User: The target is the DNA-binding transcriptional regulator YbjK from Actinomycetes, possibly one domain of it, and the binder is a 63-residue minibinder.
Target sequence: MTSIGDRRTQVLETAVELVGTRGVRALTHGRIDERSGLPKGSTSNYFRTRAALLAGVCDWIVEQELAELDPSFRPATVEELVVGLSRGIEALTGPARTRTAARLALFLEASHDAELRTAISRGRMMMEAILTAALARLGARDPDVAAAAVAACSEGIILHRVVRHVEIDPYPVIDLVVRAAVGYPGPLPRP
Starting binder sequence: MDKILKRKRIKLILLEYFYWVVVIYFIANNSSSSSSSSSKKKKNNKKLKKLVEEFLKELKEYS

Computed backbone of the complex, before any changes:
């Protein structure tokens, strides 16, 4: 729990920084040792293989993100949802931007593996079903379209704040889209 | 890919969507419009809770 735990944490934090700033391919034992100022071989004392290192990085990102969630957040209205989404986006793309970049890099890299693509599709389908049902509860007139709009908008803001290093204010954009999505009556008949 | 790594990758993938589940799950559990709800609203609440439970079960399997 002492200096060994501190060193392992230092390795993982450096690894997340490398992935988030240079991509998954940049993650090597040597680069972590060099970047951390640790003696050669230090990272392999904690993570013997690249697979073990990547698994540790995944666990570390999950642990940090779960620790930062507010379990007392309970939005009951459209306005509370807008505030919650906006705050969540700011937290993920402000102080946690590099970690979120690492997660996105790993997410994109996963698309090259058929089994991981299956997990991506299944997770997305479950999230969309949940978002659709939640927006219906909040009064959305066309919940499928509302869910698609809210998800696309939120994901777009996250992407641009992470990739372009810009400070887009999420609140007015999220507010516009969520209110419009809930009130949207459905598409007009096509000619 | 290494079997352990793949499981950790899947957990991280599901976490991409976990933010949404947490935010929305708490909407579903808000009791401000309680038991006097219409039959249709009552069915929507049960569906939402079931979907959230399925997601949490999926996430737990990769712990």
């Amino acid at each position: 729990m002492t200096s060994i735990g501190d060193r392992r944490t230092q390795v993982l934090e450096t690894a997340v920084e490398l992935v988030g700033t240079r991509g998954v391919r940049a993650l090597t034992h040597g680069r972590i040792d060099e970047r951390s100022g640790l003696p050669k071989g230090s990272t392999s004392n904690y993570f013997r293989t690249r697979a073990a290192l990547l698994a540790g990085v995944c666990d570390w990102i999950v642990e940090q993100e779960l620790a930062e969630l507010d379990p007392s957040f309970r939005p009951a209205t459209v306005e509370e949802l807008v505030v919650g989404l906006s705050r969540g986006i700011e937290a993920l793309t402000g102080p946690a931007r590099t970690r979120t970049a690492a997660r996105l890099a790993l997410f994109l890299e996963a698309s090259h593996d058929a089994e991981l693509r299956t997990a991506i599709s299944r997770g997305r389908m479950m999230m969309e079903a949940i978002l659709t049902a939640a927006l219906a509860r909040l009064g959305a007139r066309d919940p499928d379209v509302a869910a698609a709009a809210v998800a696309a908008c939120s994901e777009g803001i996250i992407l641009h704040r992470v990739v372009r290093h810009v400070e887009i204010d999420p609140y007015p954009v999220i507010d516009l889209v969520v209110r419009a999505a809930v009130g949207y009556p459905g598409p007009l008949p096509r000619p | 890919m290494d079997k352990i790594l793949k499981r950790k990758r899947i957990k991280l993938i599901l976490l991409e969507y976990f933010y949404w589940v947490v935010v929305i799950y708490f909407i579903a559990n808000n009791s401000s419009s309680s038991s006097s709800s219409s039959s249709k609203k009552k069915k929507n609440n049960k569906k939402l809770k079931k979907l959230v439970e399925e997601f949490l079960k999926e996430l737990k399997e990769y712990s």
Every structure and binding effect discussed here is inferred by computation; none has been observed in an experiment.

User: The first trial is V23I, in the binder's long first helix. Could you give me your best estimate of whether it strengthens, weakens or preserves binding to the target?

Model: Preserves it, by this estimate, so the starting design stays the current lead. V23 has only light contact with the target's P75 and L85. I23 rests more firmly against the target's F73 and P75, but Y17 of the binder loses its contact with the target's F107. Valine and isoleucine are both greasy and close in size, which probably explains the small effect.

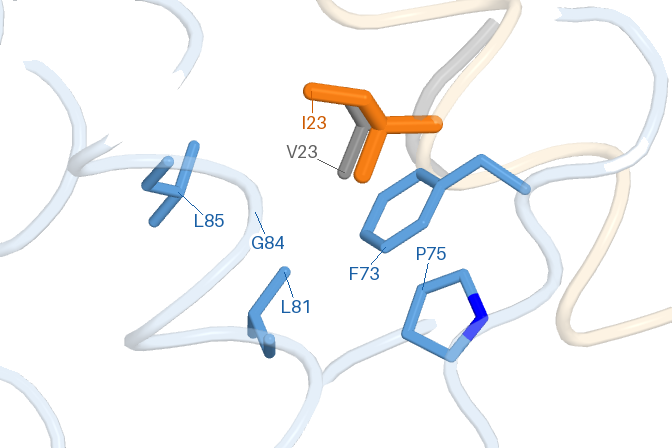
V23I in close-up, with the old side chain gray, the new one orange and the target's F73, P75, L81, G84 and L85 blue. Throughout, dashed lines are the polar contacts of just the one model drawn; the text counts only contacts that most of the models share.

User: Next is L15M, also in the first helix. Does this variant hold on to the target more tightly?

Model: Seemingly yes; it is predicted to bind better and becomes the current lead. The contacts don't explain why. L15 lies against the target's V62, E65 and L66, and M15 touches the same three. Elsewhere, L12's backbone gains a hydrogen bond to the target's R103, while I13 loses F107 and Y17 loses a hydrogen bond to the backbone of I120.

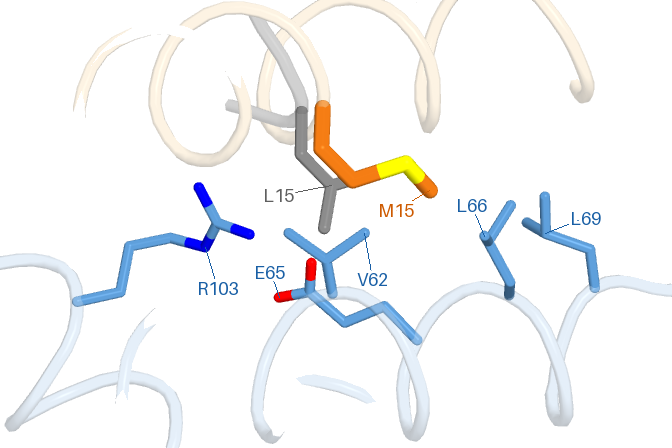
L15M in close-up, with the target's V62, E65, L66, L69 and R103.

User: Now four substitutions together: M1H at the start of the chain, Y17L in the first helix, and E54I and E58L in the second. Would this variant hurt the binder's grip on the target?

Model: Yes, it would weaken predicted binding, and by a lot, so the L15M design remains the current lead. In that lead, Y17 nestles among the target's I120, G123, R124 and M127, E58 pairs its negative charge with R122, M1 touches L116, and E54 has slight contact with M126. The variant gets no reliable placement on the target, so there are no new contacts to compare. Losing the E58 charge may contribute, but the four changes can't be separated.

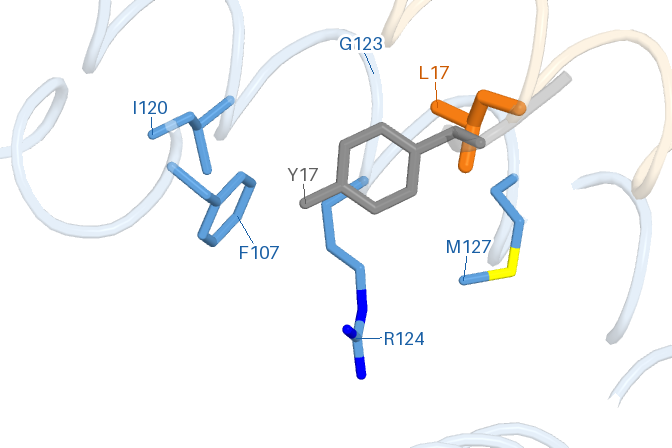
Y17L modelled onto the earlier design's pose, near the target's F107, I120, G123, R124 and M127.

User: The next trial pairs S31W, near the end of the first helix, with F55V in the second. Does the pair reduce the binder's affinity for the target?

Model: Yes, it is predicted to reduce it greatly, and the current lead is unchanged. S31 has no steady contact with the target, while F55 lies against the target's M126. The variant again has no dependable pose. Valine offers less surface than phenylalanine, and tryptophan is far bulkier than serine, so either substitution could be at fault.

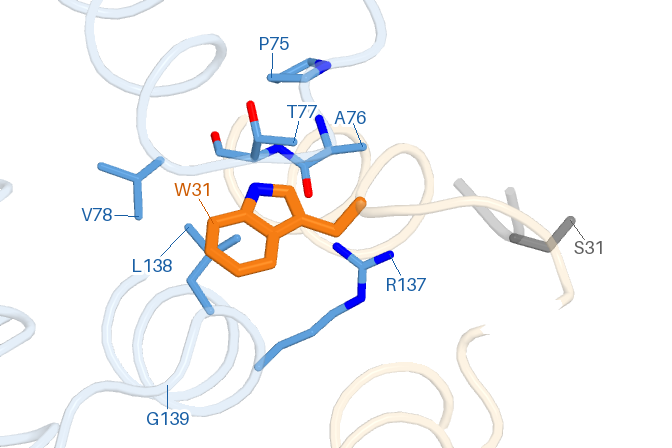
S31W modelled onto the earlier design's pose, near the target's P75, A76, T77, V78, R137, L138 and G139.

User: Y17W comes alone this time. Could it weaken the interaction with the target?

Model: Yes, it likely weakens it, and severely, so the current lead stays. Y17 touches the target's I120, G123, R124 and M127; with W17, the prediction no longer places the binder with any confidence. Both side chains are aromatic, so aromaticity alone doesn't seem to be enough here. Tryptophan's extra bulk is a plausible problem.

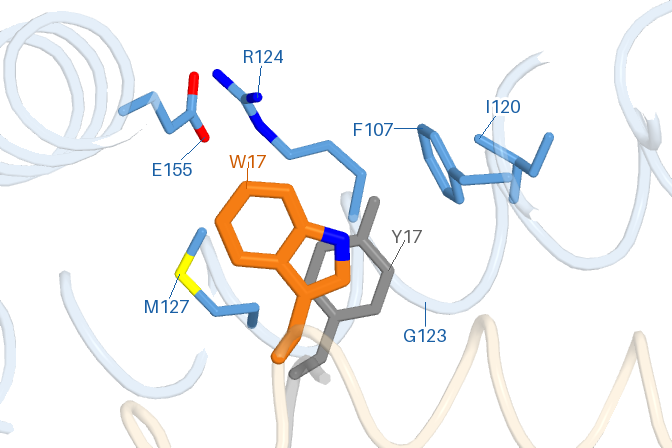
Y17W in close-up, with the target's F107, I120, G123, R124, M127 and E155.

User: Another group: Y17D, V21I and V23I in the first helix, with N45D in the second. Could you give me your best estimate of whether it strengthens, weakens or preserves binding?

Model: Weakens, by this estimate, and by a wide margin; the current lead holds. Y17 has the contacts just described, V21 sits against the target's M127 and I130, V23 has only light contacts, and N45 makes a hydrogen bond to the target's R137. No trustworthy pose emerges for the variant. V23I alone was predicted to be neutral in the starting design, so suspicion shifts toward the other three, without singling one out.

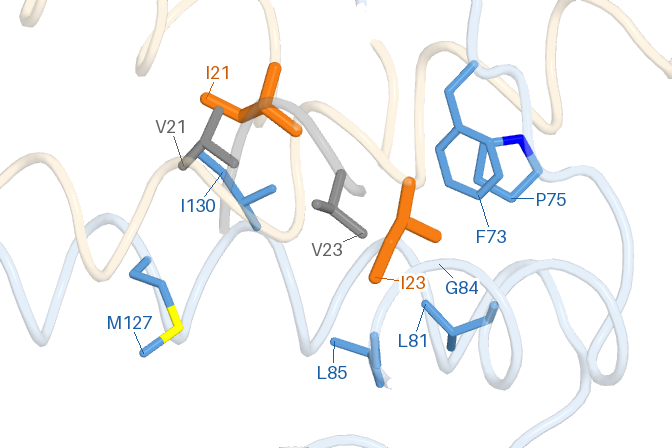
V21I and V23I modelled onto the earlier design's pose, near the target's F73, P75, L81, G84, L85, M127 and I130.

User: L12I is a single substitution in the first helix. Does this variant hold on to the target more tightly?

Model: Seemingly not; its predicted grip loosens drastically, and the current lead stays. L12 is surrounded by the target's C58, I61, V62, R103 and L106, and its backbone makes a hydrogen bond to R103. I12 leaves the model without a convincing placement. The two residues are equally greasy and the same size, so the likely culprit is shape: isoleucine branches closer to the backbone.

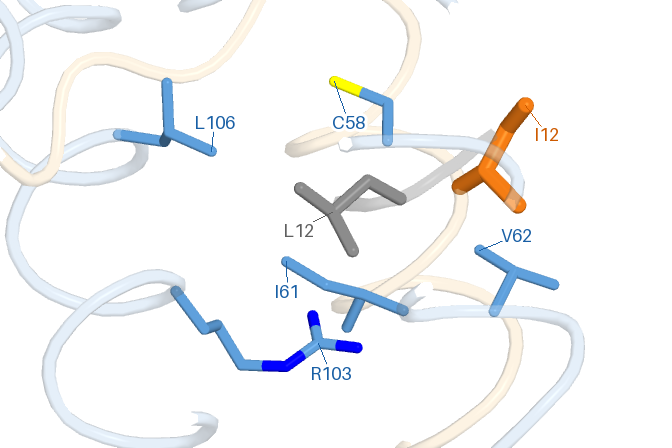
L12I modelled onto the earlier design's pose, near the target's C58, I61, V62, R103 and L106.

User: In the second helix, E54D comes with F55G. Would this variant hurt the binder's grip on the target?

Model: Yes, it is expected to weaken binding greatly, so the current lead is kept. E54 only grazes the target's M126, whereas F55 lies firmly against it. The variant has no reliable pose. E54D keeps the negative charge, while F55G removes a whole aromatic side chain, so the glycine is the likelier cause, though the trial doesn't isolate it.

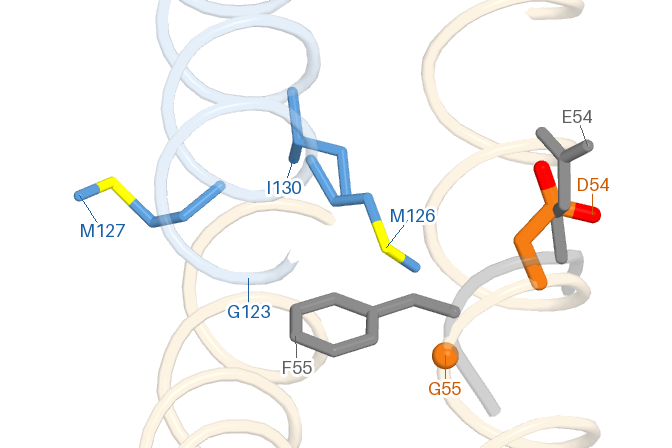
E54D and F55G modelled onto the earlier design's pose, near the target's G123, M126, M127 and I130.

User: Four first-helix substitutions now come together: E16F, V21A, I24V and I27A. Does the group reduce the binder's affinity for the target?

Model: No, it is predicted to raise it, and this variant becomes the current lead. E16 has a salt bridge with the target's R103; F16 gives that up but touches both R103 and F107. A21 keeps V21's contacts with M127 and I130. V24 exchanges I130 for L81 while keeping L131. A27 loses the side-chain contacts I27 had with P75, L81 and L138, but its backbone bonds to that of P75. The added aromatic surface at position 16 may help, yet the gain belongs to the group.

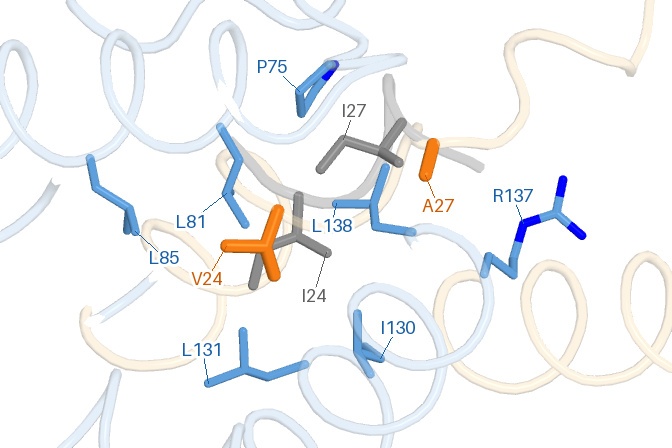
I24V and I27A in close-up, with the target's P75, L81, L85, I130, L131, R137 and L138.

User: The next group is Y17D, W20F and F26K in the first helix, plus E58Y in the second. Could it weaken the interaction with the target?

Model: Unlikely; it should strengthen it, by a large predicted margin, and it becomes the current lead. D17 replaces Y17's broad contacts with a salt bridge to the target's R124, though it also sits near the like-charged E155. F20 leaves G88, I89, L92 and I158 for L131, A151 and S154, keeping L85, while the binder's F16 picks up L92 and I158. K26 touches P75 where F26 touched R74. Y58 loses E58's salt bridge with R122 but still touches that residue, and its side chain makes a hydrogen bond to the backbone of A119. Opposite charges at D17 and R124 probably help, but no single substitution can claim the gain. Y17D also appeared in a failed group earlier, with different companions and in a different lead.

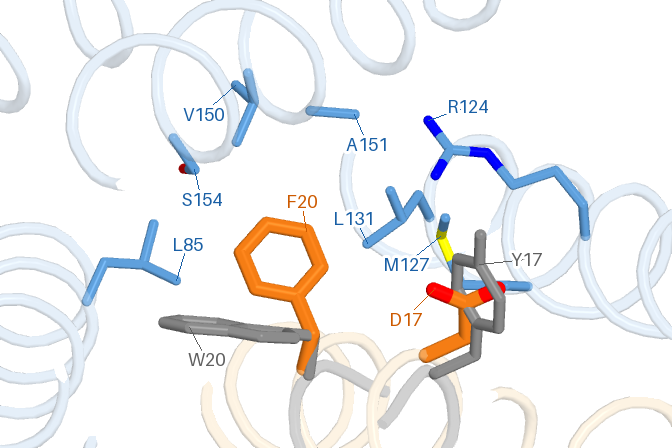
Y17D and W20F in close-up, with the target's L85, R124, M127, L131, V150, A151 and S154.

User: R9I, early in the first helix, is paired with S31A near its end. Could you give me your best estimate of whether this strengthens, weakens or preserves binding?

Model: Strengthens, by this estimate, and the pair is carried forward as the current lead. R9 has a salt bridge with the target's E109 and touches A110. I9 drops the charge pairing, keeps A110 and adds L116. Position 31 has only faint contacts before and after. A greasy side chain plausibly suits A110 and L116, though the two substitutions were not tested apart.

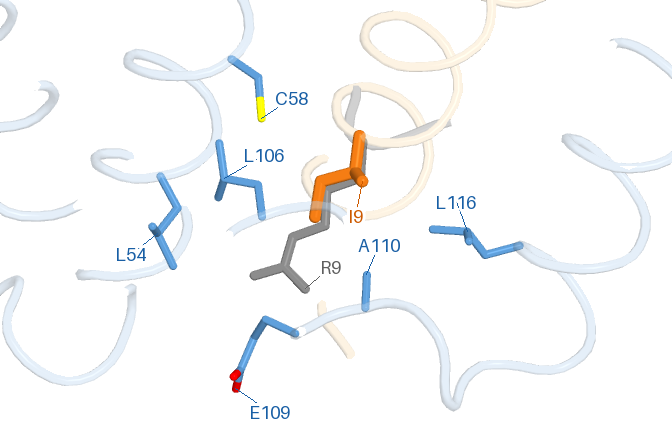
R9I in close-up, with the target's L54, C58, L106, E109, A110 and L116.

User: Next come D17E, Y19I, V23I and V24I, all in the first helix. Does this variant hold on to the target more tightly?

Model: Seemingly not; its predicted grip stays similar, so the current lead is unchanged. E17 keeps D17's salt bridge with the target's R124 and its contact with M127. I19 holds L69 but loses L66. I23 still touches F73 and L85, and I24 still touches L81, L131 and L135. Each substitution retains the character of the side chain it replaces, acidic or largely greasy, which fits the flat result.

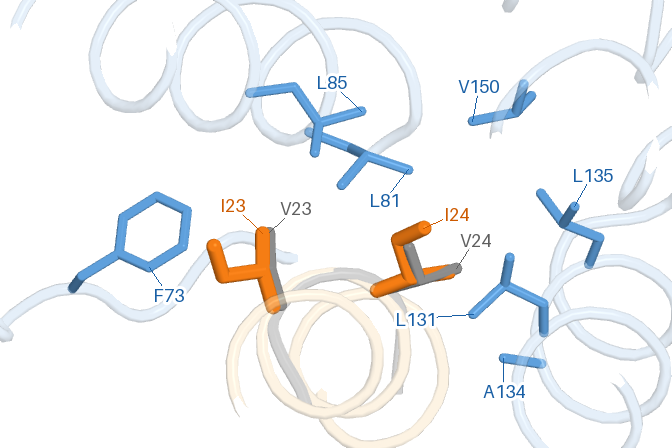
V23I and V24I in close-up, with the target's F73, L81, L85, L131, A134, L135 and V150.

User: V23I returns, now with A27P, again in the first helix. Would this variant hurt the binder's grip on the target?

Model: Yes, it would weaken binding, by this prediction, and the current lead stays. I23 trades the target's F73 for G84 and G88 while keeping L85. A27 rests against P75 and L81, but P27 has only a faint contact with R74. V23I was predicted to be neutral by itself in the starting design, so A27P is the stronger suspect; proline tends to disrupt helices.

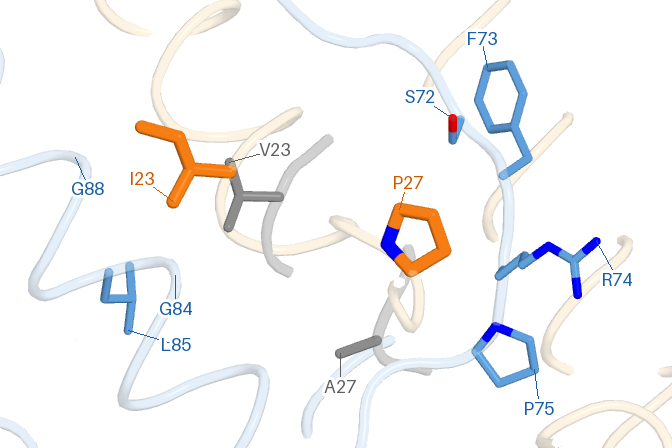
V23I and A27P in close-up, with the target's S72, F73, R74, P75, G84, L85 and G88.

User: M15A cuts back the methionine in the first helix. Does it reduce the binder's affinity for the target?

Model: No, it is predicted to leave it about as is, and the current lead keeps M15. M15 touches the target's V62 and L66, while A15 reaches only V62. L12's backbone hydrogen bond to R103 also disappears. Even so, the estimate hardly moves, which suggests that position 15 doesn't depend on a large side chain.

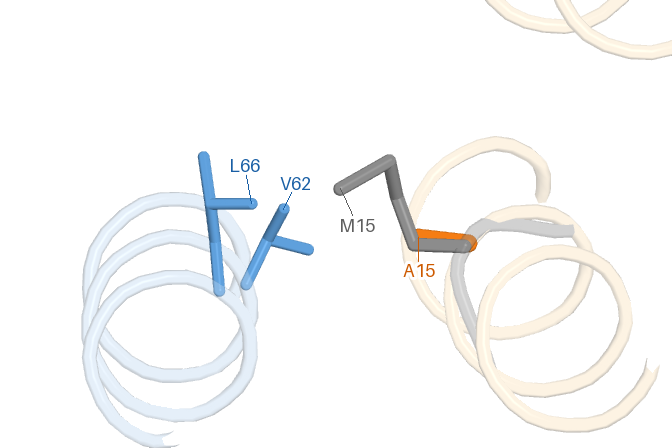
M15A in close-up, with the target's V62 and L66.

User: L12A and A27L change two first-helix positions in opposite directions, one smaller and one larger. Could the pair weaken the interaction with the target?

Model: Yes, it likely weakens it, so the current lead stands. L12 touches the target's I61, V62, R103 and L106; A12 loses all of those side-chain contacts and keeps only the backbone hydrogen bond to R103. L27 keeps P75 and L81 and adds A76, T77, V78 and L138. Those extra contacts don't rescue the prediction, perhaps because so much greasy surface is lost at position 12.

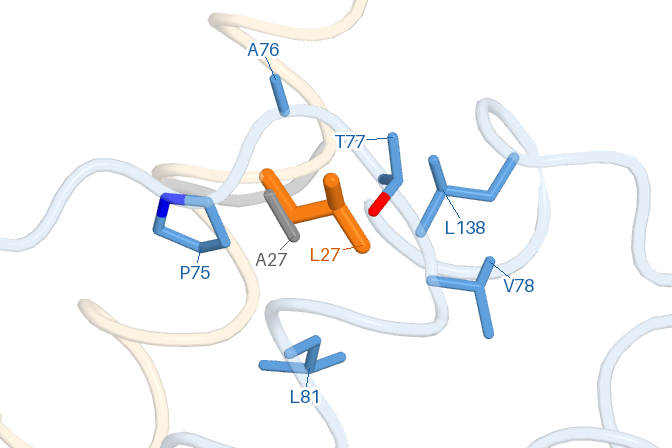
A27L in close-up, with the target's P75, A76, T77, V78, L81 and L138.

User: The next group is L5W, L12V and D17N in the first helix, with K41F at the start of the second. Could you give me your best estimate of whether it strengthens, weakens or preserves binding?

Model: Weakens, by this estimate, and heavily; the current lead is retained. W5 adds the target's A51 to L5's contacts with L54 and A55. V12 loses I61, V62, L106 and the backbone bond to R103, though it still touches R103 and gains C58. N17 replaces D17's salt bridge to R124 with a hydrogen bond. Position 41 keeps its backbone hydrogen bond to R137. Elsewhere, K6 loses its salt bridge with E115. The smaller V12 and the uncharged N17 are both plausible causes, but the trial can't divide the blame.

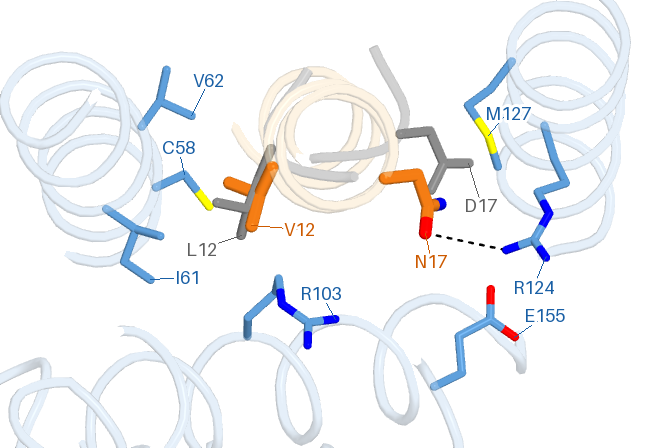
L12V and D17N in close-up, with the target's C58, I61, V62, R103, R124, M127 and E155.

User: I9R, A21V, V24I and A31S now come together in the first helix. Does this variant hold on to the target more tightly?

Model: Seemingly not; its predicted grip loosens greatly, and the current lead stays. R9 gains a salt bridge with the target's E109 and keeps L116, but loses A110. V21 swaps I130 for L131, I24 adds L85, and position 31 still has only faint contacts. Nearby, M1 loses A110, D2 loses A51 and K6 loses D113. The losses near the start of the helix may matter more than the new charge pair, but these contacts don't fully explain so large a drop.

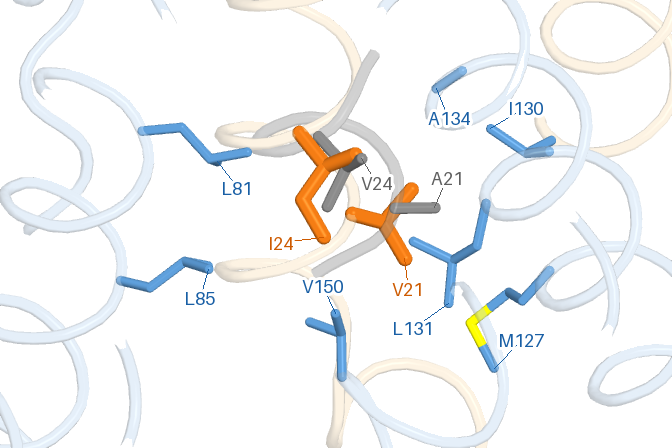
A21V and V24I in close-up, with the target's L81, L85, M127, I130, L131, A134 and V150.

User: Which design is best overall?

Model: The one that took the lead with R9I and S31A. It is predicted to bind far better than the starting design, and its modelled interface is confident.
Best design: MDKILKRKIIKLILMFDFYFAVVVYKAANNASSSSSSSSKKKKNNKKLKKLVEEFLKYLKEYS

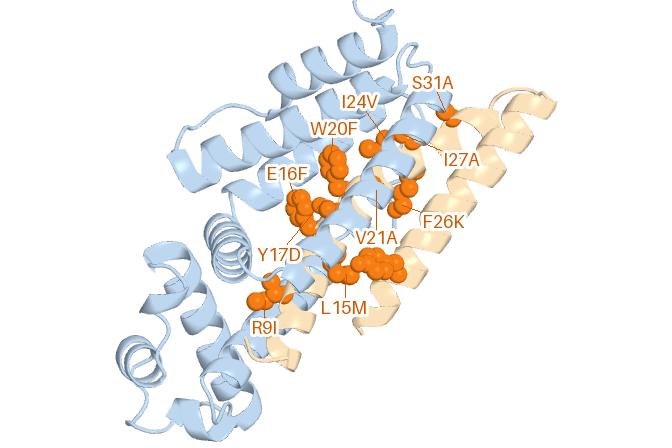
The whole final complex, with the target pale blue, the binder pale orange and the side chains that differ from the start shown as orange spheres.

User: So what does this target want from a binder?

Model: The predictions favor a long first helix with a greasy face, supported by a second helix. L12 is the clearest anchor, set among the target's I61, V62, R103 and L106. Isoleucine alone was predicted to be very damaging there, and the groups carrying alanine or valine also fell.

Position 17 depends on its surroundings. Tryptophan alone fared badly in an early lead, while an acid facing R124 belongs to the best design, and aspartate and glutamate look interchangeable. Phenylalanines at 16 and 20 and isoleucine at 9 supply greasy surface in that design, though each arrived in company.

In the second helix, F55 seems worth keeping, since both variants that shrank it failed, each with a second substitution. Y58 combines contact with R122, G123 and M126 with a hydrogen bond to the backbone of A119. L48, L51 and V52 add greasy contacts around I130. Near the start of the first helix, K6 and K8 place positive charge by the target's acidic D113, E115 and D59; neither lysine was varied.

Some positions are forgiving: methionine or alanine at 15, and valine or isoleucine at 23, come out much alike. Position 27 is best kept as a small alanine, because the proline and leucine variants both weakened, though each had a partner. Above all, the predictions advise against reshaping L12, and against assuming that more contacts mean better binding.